The target is Hmrr, a MerR family heavy metal resistance regulator from Alphaproteobacteria: MALKIGEVAKRTGCNIETIRYYERIGVIDAPPRRGAYRDYGPHDTERLRFIRRARELGFSLEEVRALLDLTPGQEVRCDEVQSIAEQHLANIRAKRADLERMENALAKLIEQCGTTSNDRCPVLESLAGEG

The starting binder is a 94-residue miniprotein: MSTKERIKEAVEKALPDYNIEVFYAQRADGSALIIVRMADKSVKNPWPYHVASRKFYKGGKVEFRAARKRPKAKLEITEEIIEKIRKAIQEVLQ

Structure prediction before any mutation:
Amino acid sequence: MALKIGEVAKRTGCNIETIRYYERIGVIDAPPRRGAYRDYGPHDTERLRFIRRARELGFSLEEVRALLDLTPGQEVRCDEVQSIAEQHLANIRAKRADLERMENALAKLIEQCGTTSNDRCPVLESLAGEG
Amino acid sequence: MSTKERIKEAVEKALPDYNIEVFYAQRADGSALIIVRMADKSVKNPWPYHVASRKFYKGGKVEFRAARKRPKAKLEITEEIIEKIRKAIQEVLQ
């Protein structure tokens, strides 16, 4: 059931450079070698899929490390996982609020283009730092 | 300085022979997850040899949870080391 890095990349959706990076920084364990080749097992593939899915949800690599530190083989507490997820959700909500403010500000500037003379562009003046 | 950075500094002072990394996630109710990772200073990549230690802080109490040992880790996590980490964290969070 051991796989070479190219097959692991195909199965997990992680490119080879990413897999090697995760190994270098200790997010995954270095697999045993057979000659010149790394031998990845099912546990490695499952771990890489987990990392990929968490990253797709926007978890930072630091948060992914924290989730992996809570992995099976030790007592796992849901409230610990919840703390990581709550921090991430709070970050998502902050980004949504920022995007809403940006949307409102831009919509207002566009509306101003319809009510002002053609001498100046309110959008460009706002980007240039006009108050 | 952030709470994470204050914890990192305090643990580094208590354990000067080790590289220390800290994960900190505070919940709205004031409780927090704290994970401390440590490795021998001679290791260029600290993660192959570190052991995560889990702490949960709620309502002024610091609850210390079991440390995780990585396979092939050279670092022995003793009760003395764990207590130094706990004390350092308590001093920051009190």

The site is mostly helical and rich in acidic residues, including the target's Glu62, Asp69, Glu80 and Glu86, with nonpolar patches at Ile25, Ala66 and Ile84. The binder meets it mainly with a β-sheet. Every structure and binding outcome here is computed, and none has been measured. Each variant is built on the best design so far, called the reference, and compared with it.

With glutamate in place of Lys4 and proline in place of Glu79, the reference is predicted to remain the better binder. Lys4 forms a salt bridge with the target's Glu62, which glutamate would repel. Proline could also disturb the binder's second helix, and the variant has no reliable pose to settle the question.

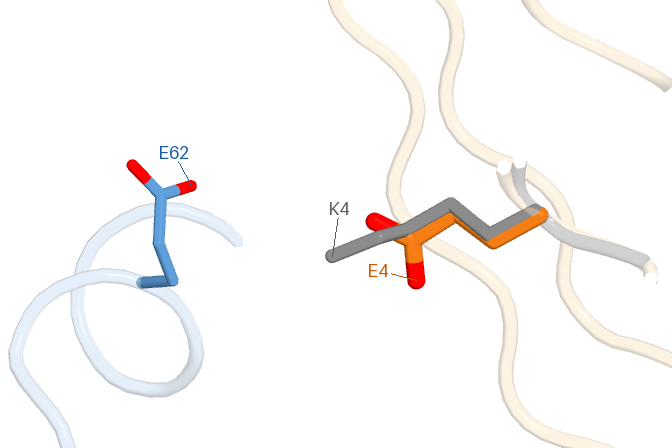
Glutamate in place of Lys4 beside Glu62, with the old side chain gray, the new one orange and target residues blue. Dashes in these pictures mark polar contacts in a single prediction; the text follows the consensus of the predictions, so the two can differ.

Introduce lysine in place of Arg6, tryptophan in place of Arg37, phenylalanine in place of Trp47 and glutamine in place of Tyr49, and predicted binding declines. No dependable complex emerges. Arg37's salt bridge to the target's Asp69 and Trp47's packing around its Ile25 are both at stake.

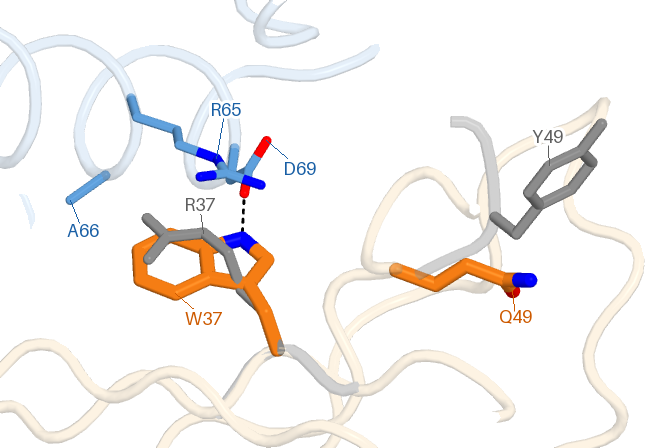
Tryptophan in place of Arg37 and glutamine in place of Tyr49, with the target's Arg65, Ala66 and Asp69.

If the binder takes on methionine in place of Arg27, glutamate in place of Phe56, histidine in place of Arg65 and alanine in place of Pro71, its modelled engagement is impaired. Placement is uncertain, but methionine cannot reproduce Arg27's salt bridge to the target's Glu86, and Glu56 adds negative charge near an acidic site.

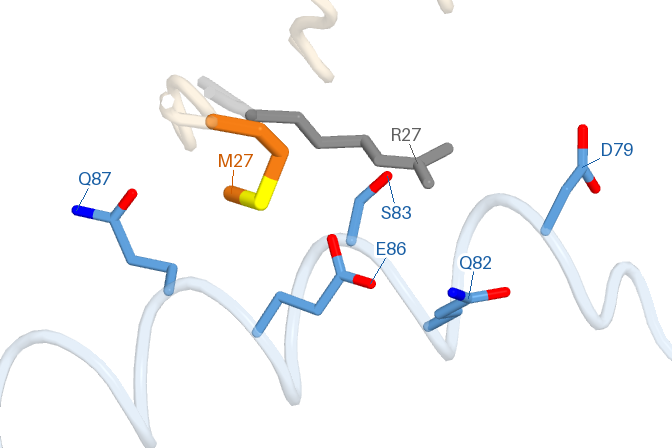
Methionine in place of Arg27, with the target's Gln82, Ser83 and Glu86.

Carrying glutamine in place of Arg37 and leucine in place of Arg54, the binder is predicted to be much weaker, with no convincing pose. Only Arg37 has a steady partner in the reference, the target's Asp69, but removing both positive charges may reduce attraction to the site generally.

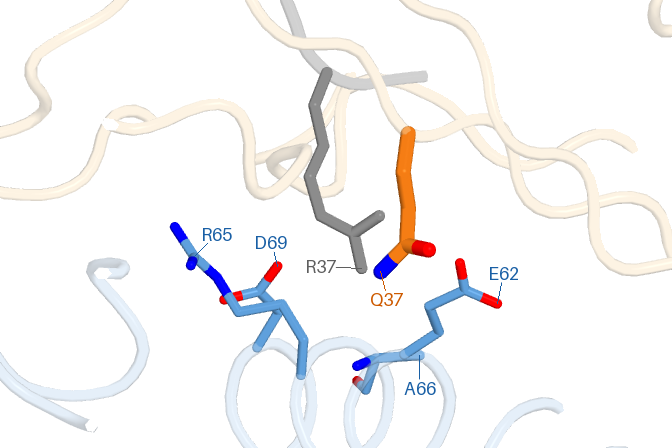
Glutamine in place of Arg37, with the target's Arg65, Ala66 and Asp69.

With isoleucine in place of Arg68 and tyrosine in place of Arg70, the computed grip loosens and the pose is unresolved. These arginines pair with the target's Asp69 and Asp29, respectively, and neither replacement can make a salt bridge.

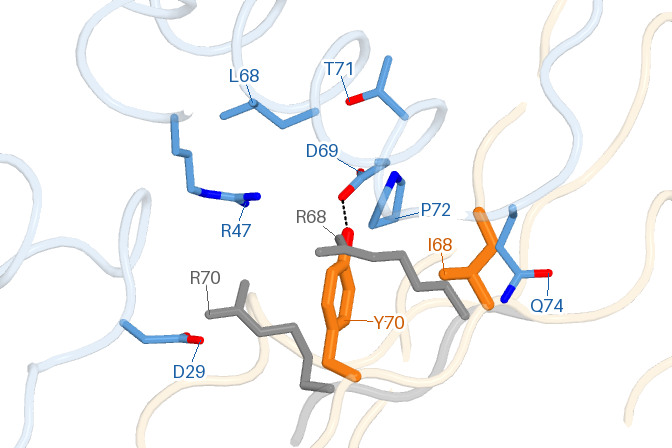
Isoleucine in place of Arg68 and tyrosine in place of Arg70, with the target's Asp29, Arg47 and Asp69.

Given glutamine in place of Arg37 and tyrosine in place of Lys55, the variant is predicted to outperform the reference, and both mutations carry forward. Gln37 holds the target's Asp69 by a hydrogen bond instead of a salt bridge. Tyr55 makes no steady contact, but neighboring Phe56 now packs against the target's Asp79, and Ala28's backbone bonds to its Glu86. Since glutamine is acceptable here, suspicion for the earlier decline shifts toward losing Arg54.

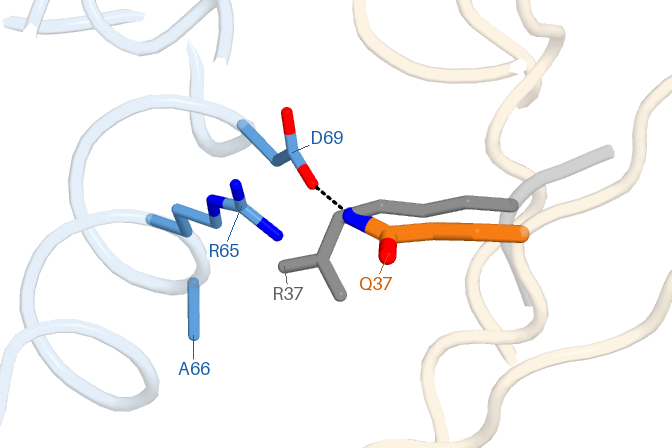
Glutamine in place of Arg37, with the target's Arg65, Ala66 and Asp69.

Introduce phenylalanine in place of Ala28, alanine in place of Leu33, valine in place of Ile35 and glutamine in place of Arg70, and predicted binding falls sharply. With no trustworthy pose, we can only infer why. Shorter side chains at 33 and 35 would cover less of the target's Ile84 and Ala66, while Gln70 forfeits the salt bridge to its Asp29.

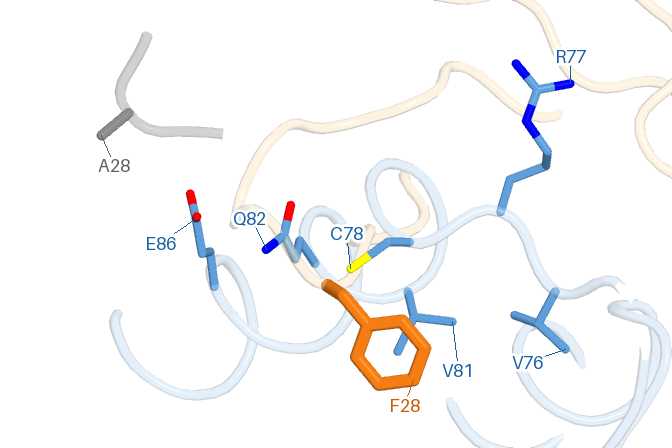
Phenylalanine in place of Ala28, laid onto the earlier design's pose, with the target's Gln82 and Glu86.

If the binder takes leucine in place of Ala25, tyrosine in place of Trp47, arginine in place of Phe56 and valine in place of Arg68, its modelled engagement suffers. Leu25 and Tyr47 actually touch more of the target. However, Arg56 loses the ring's packing on the target's Asp79 and Glu80, and Arg27 loses contacts with its Gln82 and Glu86, which may outweigh those gains.

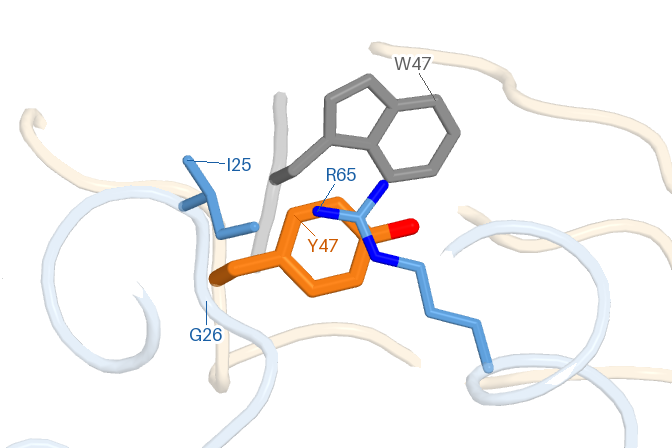
Tyrosine in place of Trp47, with the target's Ile25, Gly26 and Arg65.

Carrying tryptophan in place of Phe23, lysine in place of Gln26, glutamate in place of Leu33 and methionine in place of Arg70, the binder is expected to be far weaker. It finds no credible pose. Tryptophan may crowd Phe23's spot by the target's Ala66 and Ile84, while Glu33 puts an acid where leucine packs against its Glu80 and Ile84.

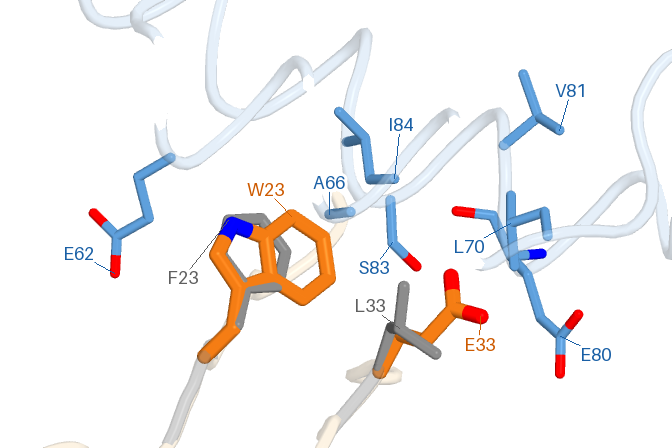
Tryptophan in place of Phe23 and glutamate in place of Leu33, laid onto the earlier design's pose, with the target's Ala66, Glu80 and Ile84.

With tyrosine in place of each of Asn45, Trp47 and Phe56, and histidine in place of Pro48, the predicted grip is about the same, so the reference stays. Tyr47 and His48 preserve packing on the target's Ile25 and Gly26. Tyr56 still lies against its Asp79 and Glu80 and adds a hydrogen bond to Ser83. One aromatic ring seems able to stand in for another at 47 and 56.

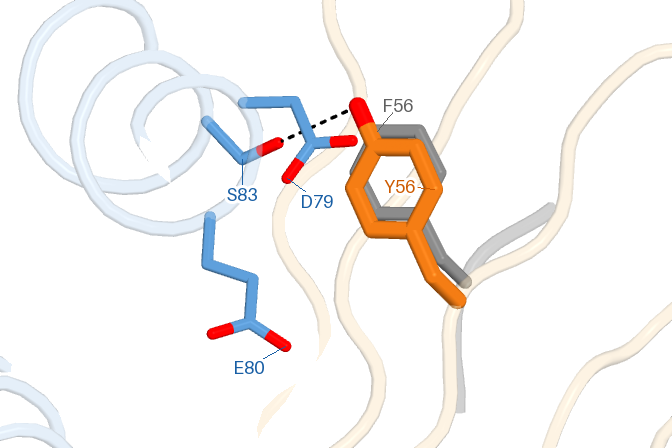
Tyrosine in place of Phe56, with the target's Asp79, Glu80 and Ser83.

Given valine in place of Thr3 and glutamate in place of Gln26, the variant roughly matches the reference in predicted binding and is not kept. Position 3 has no steady partner, and either residue at 26 only grazes the target's Ser83 and Gln87.

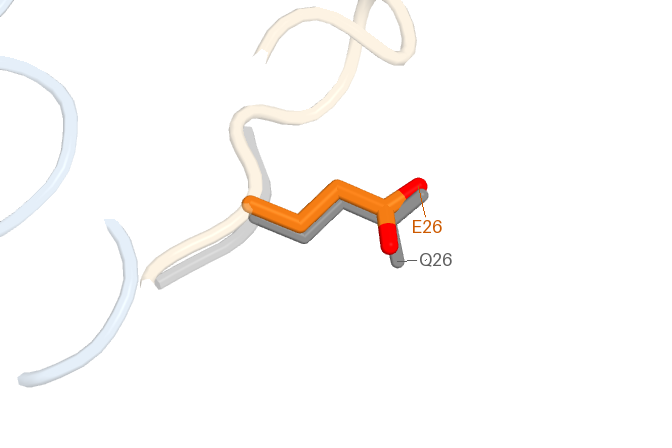
Glutamate in place of Gln26, with no target residue close enough to draw.

Introduce lysine in place of Arg27 and glutamate in place of Pro48, and computed binding scarcely shifts, leaving the reference unchanged. Lys27 loses the salt bridge to the target's Glu86 but keeps the packing and the hydrogen bond to its Gln82, so that bridge appears dispensable here. Glu48 gives up contact with the target's Gly26.

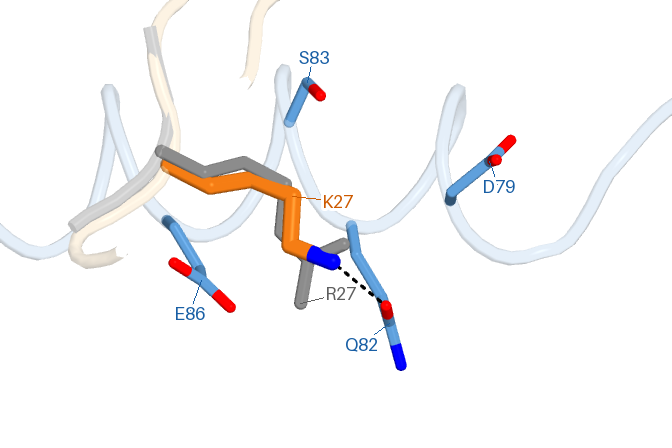
Lysine in place of Arg27, with the target's Gln82, Ser83 and Glu86.

If the binder takes arginine in place of Ala25 and tyrosine in place of Arg65, its predicted engagement is impaired. Arg25 gains salt bridges to the target's Glu62 and Glu63, while Tyr65 trades bridges to its Asp79 and Glu80 for hydrogen bonding and packing. That trade may be costly, or arginine may be too bulky at 25.

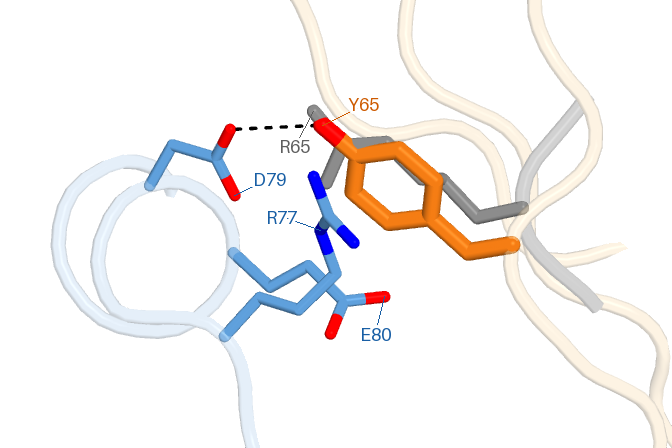
Tyrosine in place of the binder's Arg65, with the target's Arg77, Asp79 and Glu80.

Carrying arginine in place of both Lys4 and Ala25, and isoleucine in place of both Gln37 and Arg65, the binder is predicted to be much weaker, and its position is uncertain. Isoleucine can supply neither Gln37's hydrogen bond to the target's Asp69 nor Arg65's salt bridges, so those acids may be left without partners.

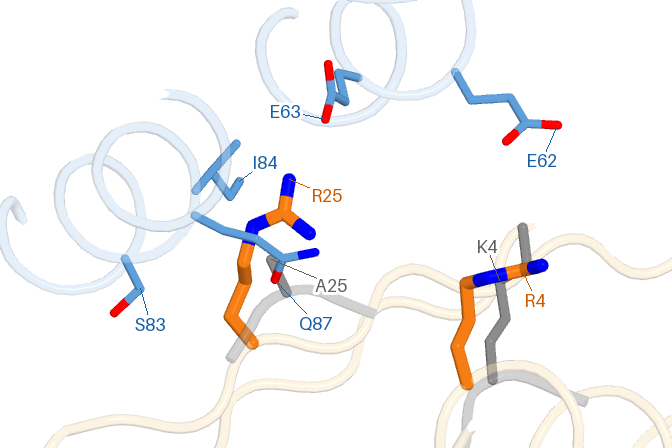
Arginine in place of Lys4 and Ala25, with the target's Glu62, Glu63, Ser83 and Gln87.

With tyrosine in place of Phe23 and leucine in place of Arg68, the modelled grip tightens, and this becomes the reference. Tyr23 keeps phenylalanine's contacts, while Leu68 packs on the target's Asp69 and Pro72, which arginine only brushes in the previous reference. Trp47 also reaches the target's Val27 and Leu68. Broader packing plausibly offsets Arg70's lost bridge to its Asp29.

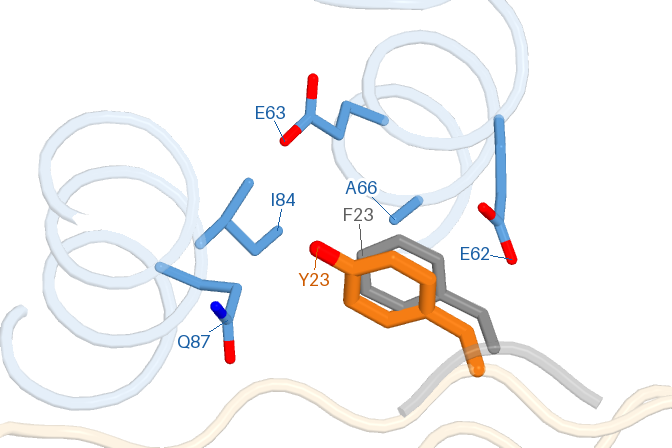
Tyrosine in place of Phe23, with the target's Glu62, Glu63, Ala66 and Ile84.

Given leucine in place of Ala25, glycine in place of Arg27, and tyrosine in place of both Trp47 and Ser53, the variant falls far behind the reference in predicted binding. Glycine surrenders Arg27's side-chain hold on the target's Gln82 and Glu86, Tyr47 covers less than tryptophan, and Tyr23 leaves the target's Ile84 as Leu25 moves onto it. The sheet appears to sit differently.

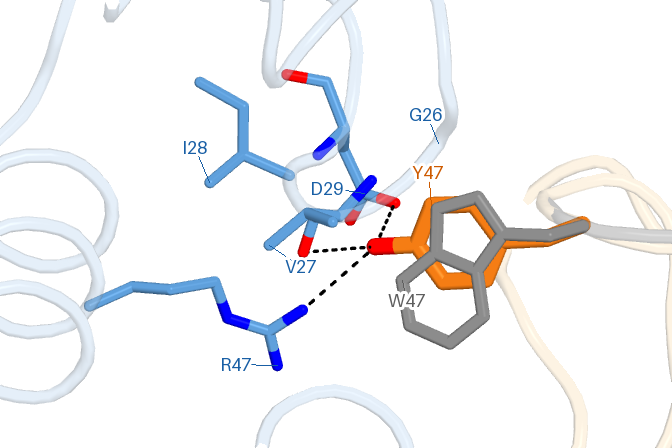
Tyrosine in place of Trp47, with the old binder laid onto the new pose and the target's Gly26, Val27 and Asp29.

Introduce arginine in place of Lys4, lysine in place of Arg27, valine in place of Phe56 and glutamate in place of Ala66, and expected binding drops steeply. Arg4 loses the bridge to the target's Glu62, Lys27 keeps only packing, and Val56 no longer reaches its Asp79 and Glu80. The losses probably accumulate, despite Glu66's new hydrogen bond to the target's Thr71.

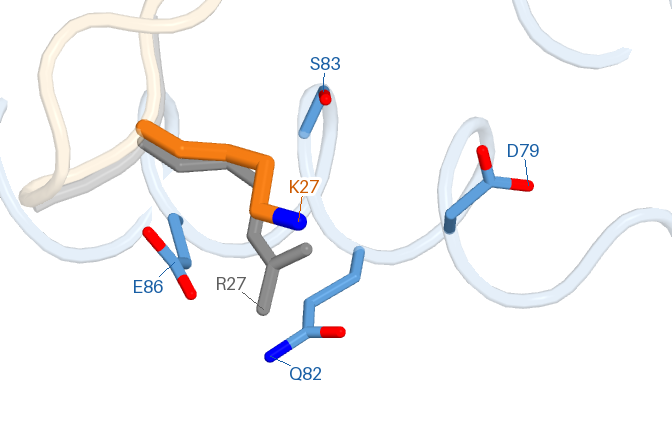
Lysine in place of Arg27, with the target's Gln82, Ser83 and Glu86.

If the binder takes glycine in place of Val22, phenylalanine in place of Tyr23, methionine in place of His50 and arginine in place of Leu68, its predicted engagement is enhanced, and all four mutations are kept. Phe23 packs as tyrosine does, and the restored Arg68 bridges the target's Asp29 and Asp69. Met50 drops histidine's hydrogen bond to that Asp69, and Gly22 only skims the target's Glu62. Those two may help indirectly, though neither is tested alone.

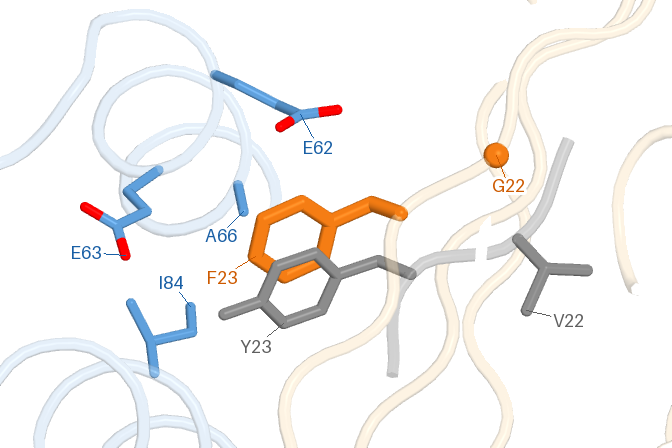
Phenylalanine in place of Tyr23 and glycine in place of Val22, with the target's Glu62, Glu63, Ala66 and Ile84.

This is the best design overall, with a confidently modelled interface and predicted binding far better than the start. It differs from the start at Gly22, Gln37, Met50 and Tyr55: MSTKERIKEAVEKALPDYNIEGFYAQRADGSALIIVQMADKSVKNPWPYMVASRYFYKGGKVEFRAARKRPKAKLEITEEIIEKIRKAIQEVLQ

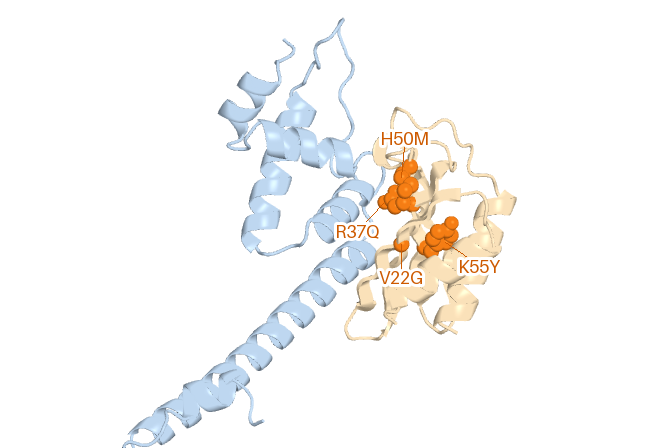
The final complex, with the target pale blue, the binder pale orange and side chains that differ from the start as orange spheres.

The predictions favor a nonpolar center ringed by partners for the target's acids, although grouped mutations leave individual contributions uncertain. In the center, the binder wants phenylalanine or tyrosine at 23, a small Ala25, and Leu33 and Ile35, together covering the target's Ala66 and Ile84. Aromatic rings suit 47, against the target's Ile25 and Gly26, and 56, against its Asp79 and Glu80.

Around the rim, the favored binder-to-target pairings are Lys4 with Glu62, Arg27 with Gln82 and Glu86, Gln37 with Asp69, Arg54 with Glu80, Arg65 with Asp79 and Glu80, and Arg68 and Arg70 with Asp29 and Asp69. Leucine can also serve at 68, and lysine sometimes at 27. The predictions argue against facing the target's acids with more acids, enlarging residue 25, shrinking the central side chains, removing the ring at 56, or stripping several rim partners at once.